# A nanobody against the death domain of NF-κB p105

The surface we are looking at lies on the death domain of NF-κB p105, and our nanobody covers two neighboring parts of it. One is a short helix running into a loop, with an arginine and a leucine side by side. The other is an acidic loop leading into a helix that begins with a tryptophan.

Here is the target: QGDMKQLAEDVKLQLYKLLEIPDPDKNWATLAQKLGLGILNNAFRLSPAPSKTLMDNYEVSGGTVRELVEALRQMGYTEAIEVIQAAS

And here is the starting nanobody: AVQLQASGGGFVQPGGSLRLSCAASGFTFSSYMMAWFRQAPGKEREFVSSVKGEGDWWYYADSVKGRFTISRDNSKNTVYLQMNSLRAEDTATYYCAAKPYETYMRYYDYWGQGTQVTVSS

Predicted structure:
Amino acid sequence: QGDMKQLAEDVKLQLYKLLEIPDPDKNWATLAQKLGLGILNNAFRLSPAPSKTLMDNYEVSGGTVRELVEALRQMGYTEAIEVIQAAS
Amino acid sequence: AVQLQASGGGFVQPGGSLRLSCAASGFTFSSYMMAWFRQAPGKEREFVSSVKGEGDWWYYADSVKGRFTISRDNSKNTVYLQMNSLRAEDTATYYCAAKPYETYMRYYDYWGQGTQVTVSS
């Protein structure tokens, strides 16, 4: 899995919704921790779009889709992985 | 009953200043993030700024950064928005909103009725 720019915009929008739920394990704050961005969680929380802010930061930092999928696997977030891996 | 009562709006010339206040009741204020949103006629509501804690964590929309300052006083259950260097484009109804500190969701639970800010010559 390559550059984050390769993910379709509608895939990213689905991911934002999946990460903005009241689940203690399957949320953007936990994902940020797995991606090494947990120190920024207060900023993400205060933004009007926490998941988008997290994912934009990750993309600008050179994050890869492969690392994103691995983080989601460590969270047990199968639905989010399937959204990314859906046939193009 | 939860109430958010926004005040401090008015008419002001470009370059002027206003300070908005939003007094809260009916929930544990210190456990909520507070935010300001605004909506001009015919436009979608847009985020302005948010604050949590004792005022030590904040966020600003790019359009207001450097001109607006959000603050809160937990002892008075009140959030403020100091608006400096006002422009015509800042004309809108300003709404305060509150959501739980620990939520992962982007929507706000409680909304005030708003206060009108009009910036005109």
């Amino acid at each position: 899995q390559g550059d984050m720019k390769q993910l379709a915009e509608d895939v990213k929008l689905q991911l934002y919704k999946l990460l903005e739920i009241p689940d203690p394990d399957k949320n953007w704050a936990t994902l940020a921790q797995k991606l090494g961005l947990g120190i920024l969680n207060n900023a993400f929380r205060l933004s009007p779009a926490p998941s988008k802010t997290l994912m934009d930061n990750y993309e600008v930092s050179g994050g890869t889709v492969r690392e994103l999928v691995e983080a989601l696997r460590q969270m047990g977030y199968t639905e989010a992985i399937e959204v990314i891996q859906a046939a193009s | 009953a939860v109430q958010l009562q926004a005040s401090g709006g008015g008419f002001v010339q470009p370059g002027g200043s206003l300070r908005l206040s939003c007094a809260a009741s009916g929930f544990t204020f210190s456990s909520y993030m507070m935010a300001w949103f605004r909506q001009a006629p015919g436009k979608e509501r847009e985020f302005v700024s948010s604050v949590k804690g004792e005022g030590d964590w904040w966020y600003y929309a790019d359009s207001v950064k450097g001109r607006f300052t959000i603050s809160r006083d937990n002892s008075k259950n009140t959030v403020y928005l100091q608006m400096n260097s006002l422009r015509a484009e800042d004309t809108a109804t300003y709404y305060c909103a509150a959501k739980p500190y620990e939520t992962y969701m982007r929507y706000y639970d409680y909304w005030g009725q708003g206060t009108q800010v009009t910036v005109s010559s």

Structures and binding changes alike are computed rather than measured, and reflect how a structure prediction model rates each variant's interface. Numbering runs sequentially along each chain and follows no antibody scheme.

At the start, the binder's CDR1, CDR2 and framework residue F47 cover the target from N42 to P48, while CDR3 reaches across to the stretch from E20 to A29. We compare each trial with the parent sequence, meaning the best design so far.

## CDR3 and the acidic loop

We begin with R106->E in CDR3, and computed binding goes down sharply. The arginine forms a salt bridge with the target's E20 and rests against A49. With glutamate, the model cannot place the binder with confidence, so we have no new contacts to read. Repulsion from E20 is a reasonable inference. We keep R106.

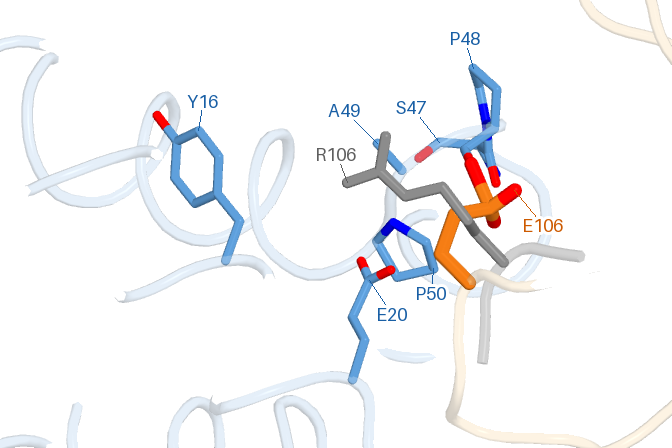
R106->E near target residues E20 and A49, with the old side chain in gray, the new one in orange and the target's residues in blue. Only one of the repeated predictions is pictured each time, with dashes for its possible hydrogen bonds; the discussion ignores those that don't recur across predictions.

Next door in CDR3, M105->L scores about level with the parent sequence. Methionine lies against the target's I21 and P22, whereas leucine only grazes E20 and I21. Other contacts shift, with the binder's Y104 picking up I21, and these may offset the loss. The mutation is not carried forward.

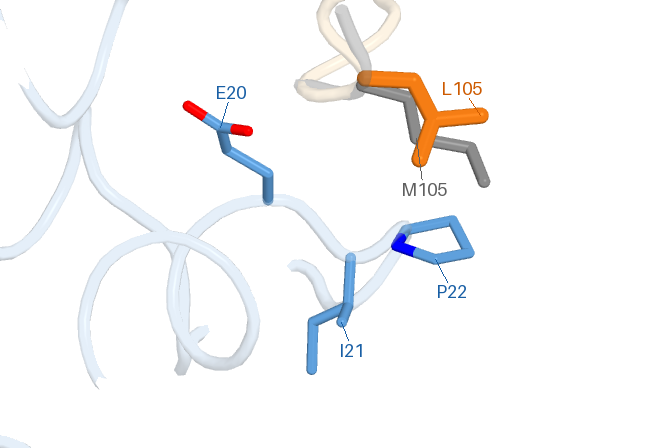
M105->L beside target residues E20, I21 and P22.

At the same position, M105->H gives a far better predicted binder. Histidine gives up the packing against the target's I21 and P22 and merely brushes E20, while the binder's Y104 gains contact with E20. A polar ring may suit the edge of an acidic loop better than a greasy chain, but the contacts do not explain so large a gain. This variant becomes the parent sequence.

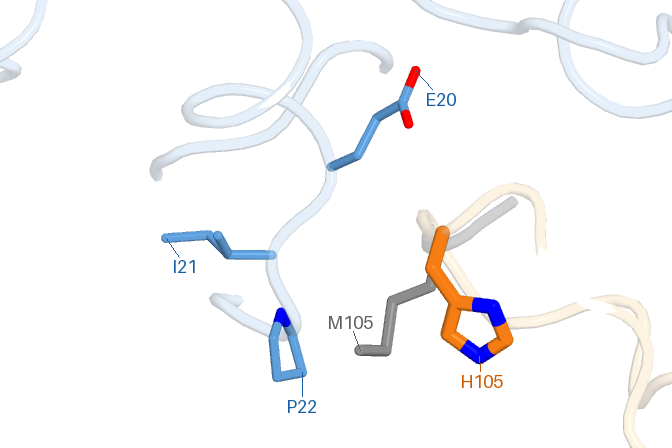
M105->H beside target residues E20, I21 and P22.

One step back along CDR3, Y104->N is strongly disfavored by the calculation. Tyrosine lies across the target's E20, N27, W28 and A29, with a backbone hydrogen bond to W28. The asparagine variant has no reliably modelled binding arrangement, plausibly because a short polar side chain cannot cover that surface. Tyrosine stays.

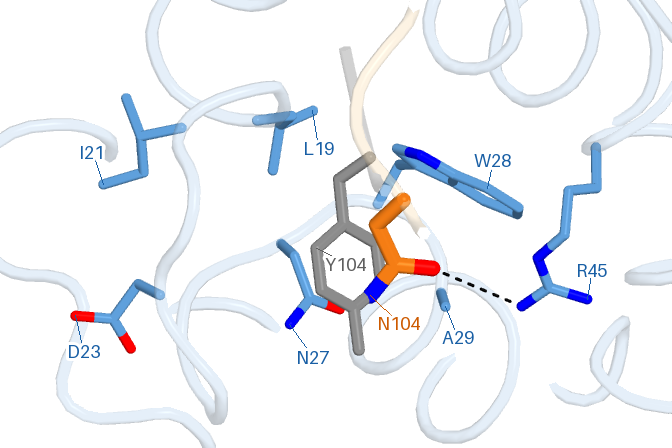
Y104->N among target residues including N27, W28 and A29.

## Around the target's R45 and L46

Now we move to CDR1, where M33->V leaves computed binding essentially unchanged. Methionine touches both R45 and L46 of the target, and the shorter valine reaches only L46. The binder's Y101 now leans on R45, perhaps making up the difference. The parent sequence stands.

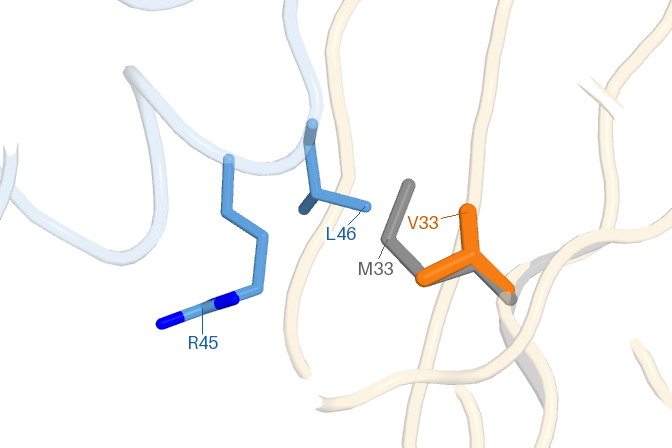
M33->V with target residues R45 and L46.

In CDR2, K52->L and W58->G together score about the same as the parent sequence. Leucine loses the lysine's hydrogen bond to the target's N42 but still sits against N42 and L46. W58 only skims L46, and glycine makes no lasting contact. Meanwhile, the binder's W57 shifts from N42 to A43 and L46. We cannot separate the two mutations' effects, and neither is kept.

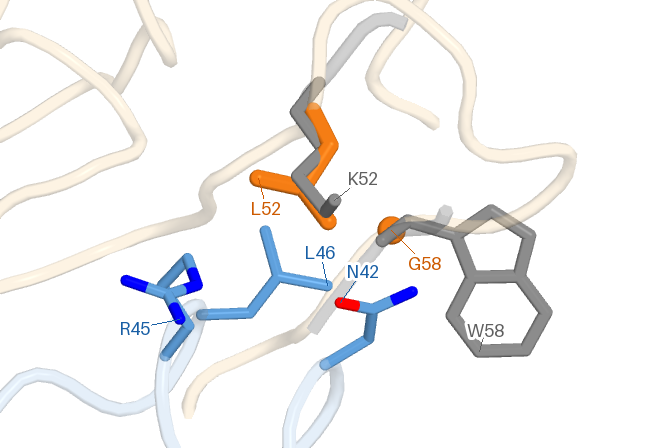
K52->L and W58->G with target residues N42, R45 and L46.

Another CDR2 pair, W57->Y with W58->T, is neutral in the calculation. Tyrosine meets the target's N42 as tryptophan does, and position 58 stays at the fringe of L46. It appears that a smaller aromatic ring can serve at 57 and that bulk at 58 adds little. We stay with the parent sequence.

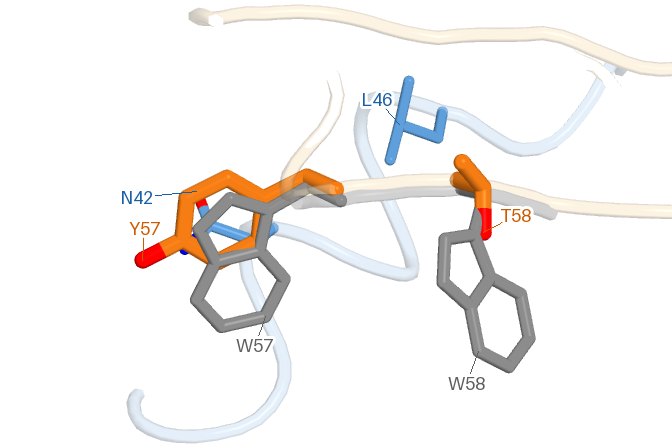
W57->Y and W58->T with target residues N42 and L46.

## Positions facing the target's W28 and L46

Combining W58->V in CDR2 with Y104->I in CDR3 makes a far poorer predicted binder. Valine, like tryptophan, hardly reaches the target's L46. Isoleucine keeps the contacts with E20, N27 and W28, including the backbone hydrogen bond, but loses A29. A new salt bridge from the binder's E102 to the target's R45 does not rescue the variant. Since position 58 tolerates other changes, we suspect the lost ring at 104, though this trial does not isolate it. Both mutations are dropped.

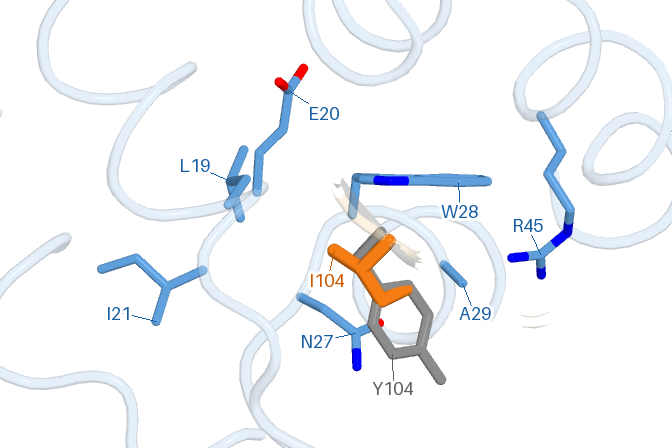
Y104->I among target residues including E20, N27, W28 and A29.

Back in CDR1, M33->I scores slightly above the parent sequence. Isoleucine retains methionine's contacts with the target's R45 and L46, and the binder's Y101 settles against R45 as well. Recall that valine also brings in Y101 but itself lets go of R45, so isoleucine's extra carbon may supply just enough reach. We carry I33 forward alongside H105.

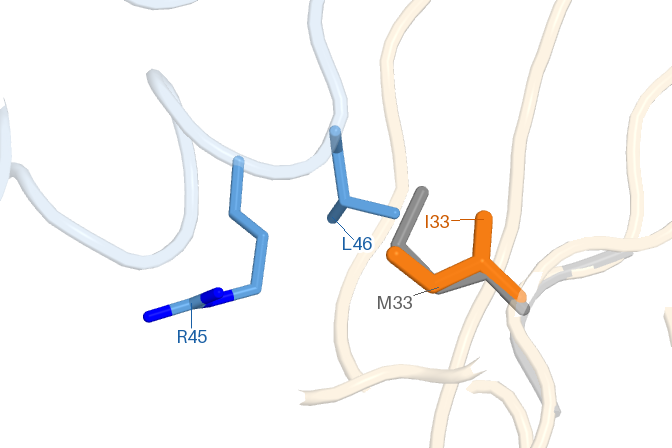
M33->I with target residues R45 and L46.

## CDR2 beside the target's N42

With K52->N in CDR2, computed binding holds steady. Lysine touches the target's N42 and L46 and donates a hydrogen bond to N42, while asparagine keeps only L46. Elsewhere, the binder's Y59 gains the target's A43, and Y101 loses its packing against R45. The lysine's hydrogen bond seems dispensable, but the parent sequence remains as it is.

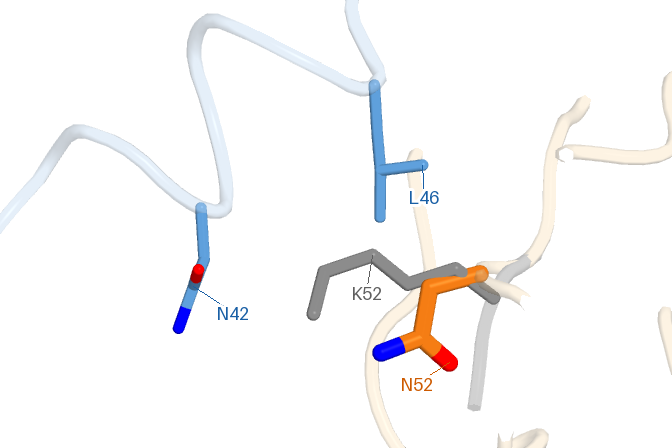
K52->N with target residues N42 and L46.

With K52->A, computed binding goes up. Alanine likewise gives up the target's N42 and keeps L46, so contacts alone do not explain the gain. Removing a positive charge near the target's R45 cannot be the whole story, because leucine and asparagine do that too. Perhaps a small nonpolar group fits beside L46 with the least strain. A52 joins the parent sequence.

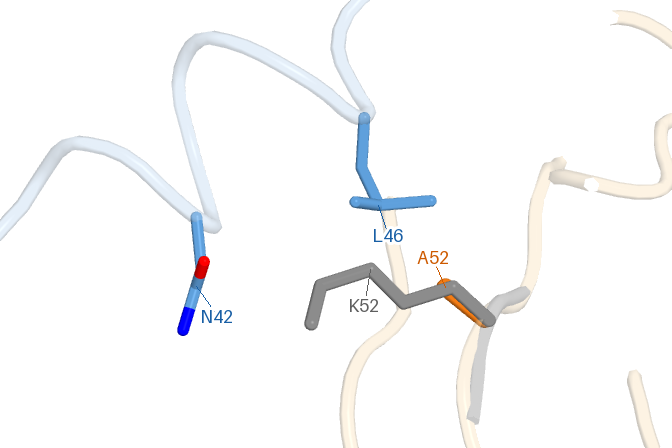
K52->A with target residues N42 and L46.

## CDR3 and CDR1 across the site

Returning to CDR3, Y104->V scores below the parent sequence. Valine preserves the backbone hydrogen bond to the target's W28, still touches E20, N27 and W28, and even adds I21. Like isoleucine, however, it misses A29, which suggests that a branched aliphatic group is an incomplete substitute for the long, flat tyrosine. We retain Y104.

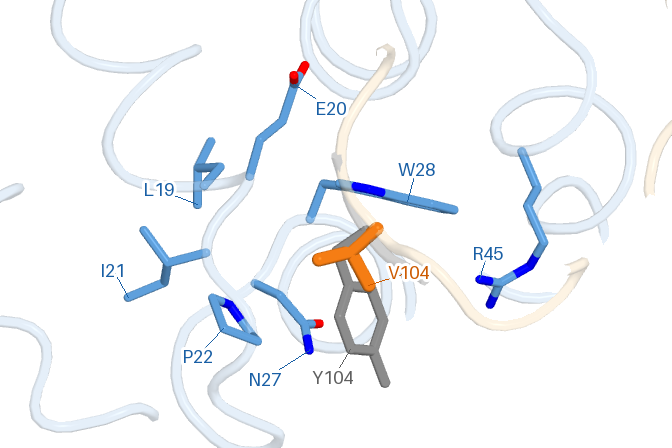
Y104->V among target residues including E20, I21, N27 and W28.

Two residues along, R106->N is neither favored nor disfavored by the calculation. The salt bridge to the target's E20 and the contact with A49 disappear, and asparagine simply rests against E20. Set beside the glutamate trial, this suggests that avoiding a negative charge here matters more than supplying a positive one. R106 remains.

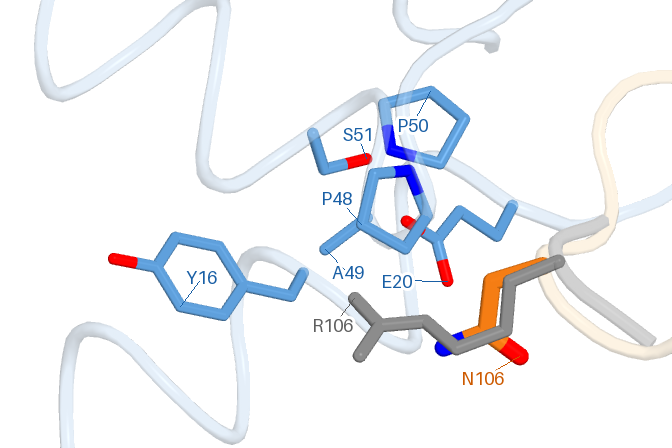
R106->N near target residues including Y16, E20 and A49.

Pairing I33->D in CDR1 with Y104->W in CDR3 sends computed binding far down. Aspartate trades isoleucine's packing against the target's R45 for a salt bridge and still touches L46. Tryptophan keeps the tyrosine's contacts and adds I21 and P22. Yet two hydrogen bonds vanish, from the binder's Y101 to N42 and the backbone bond from T103 to R45. Burying a charge beside leucine may be costly, or the larger ring may displace CDR3, and we cannot tell which mutation is responsible. Neither is kept.

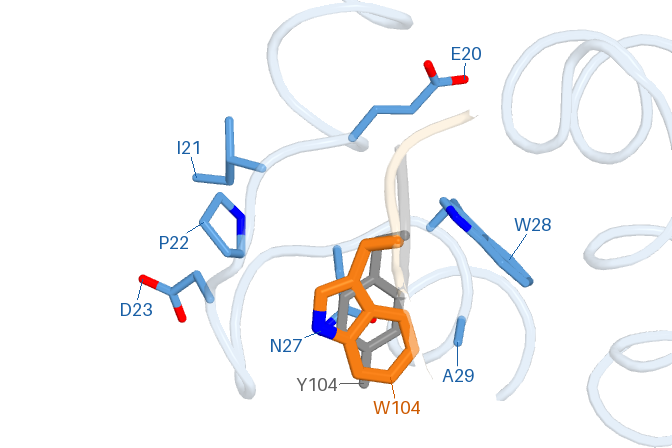
Y104->W among target residues including I21, P22, N27 and W28.

## What this surface asks of a binder

The best design carries M33->I, K52->A and M105->H. It is a far better predicted binder than the start, with a confidently modelled interface.

Its sequence is: AVQLQASGGGFVQPGGSLRLSCAASGFTFSSYIMAWFRQAPGKEREFVSSVAGEGDWWYYADSVKGRFTISRDNSKNTVYLQMNSLRAEDTATYYCAAKPYETYHRYYDYWGQGTQVTVSS

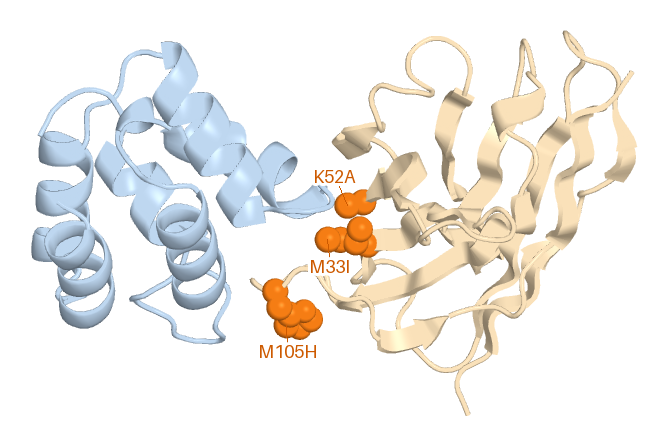
The whole final complex, with the target in pale blue, the binder in pale orange and the side chains changed by M33->I, K52->A and M105->H as orange spheres.

So what do the predictions favor? Around the target's R45 and L46, they favor compact nonpolar side chains on the binder: isoleucine at 33, by a slight margin, and alanine at 52. The binder's aromatic F47, W57, Y59 and Y101 cover the stretch from N42 to P48, while S50, Y101 and T103 add hydrogen bonds. Of these, only position 57 is varied here, and it appears to accept tyrosine. Position 58 seems permissive.

Along the acidic loop, the predictions favor histidine at binder position 105 and tyrosine at 104, spanning the target's E20, N27, W28 and A29. Either arginine or asparagine serves at 106.

They argue against a negative charge facing the target's E20 and against shrinking the binder's Y104. They also disfavor aspartate at 33 combined with tryptophan at 104, despite the salt bridge and extra packing that this pair brings.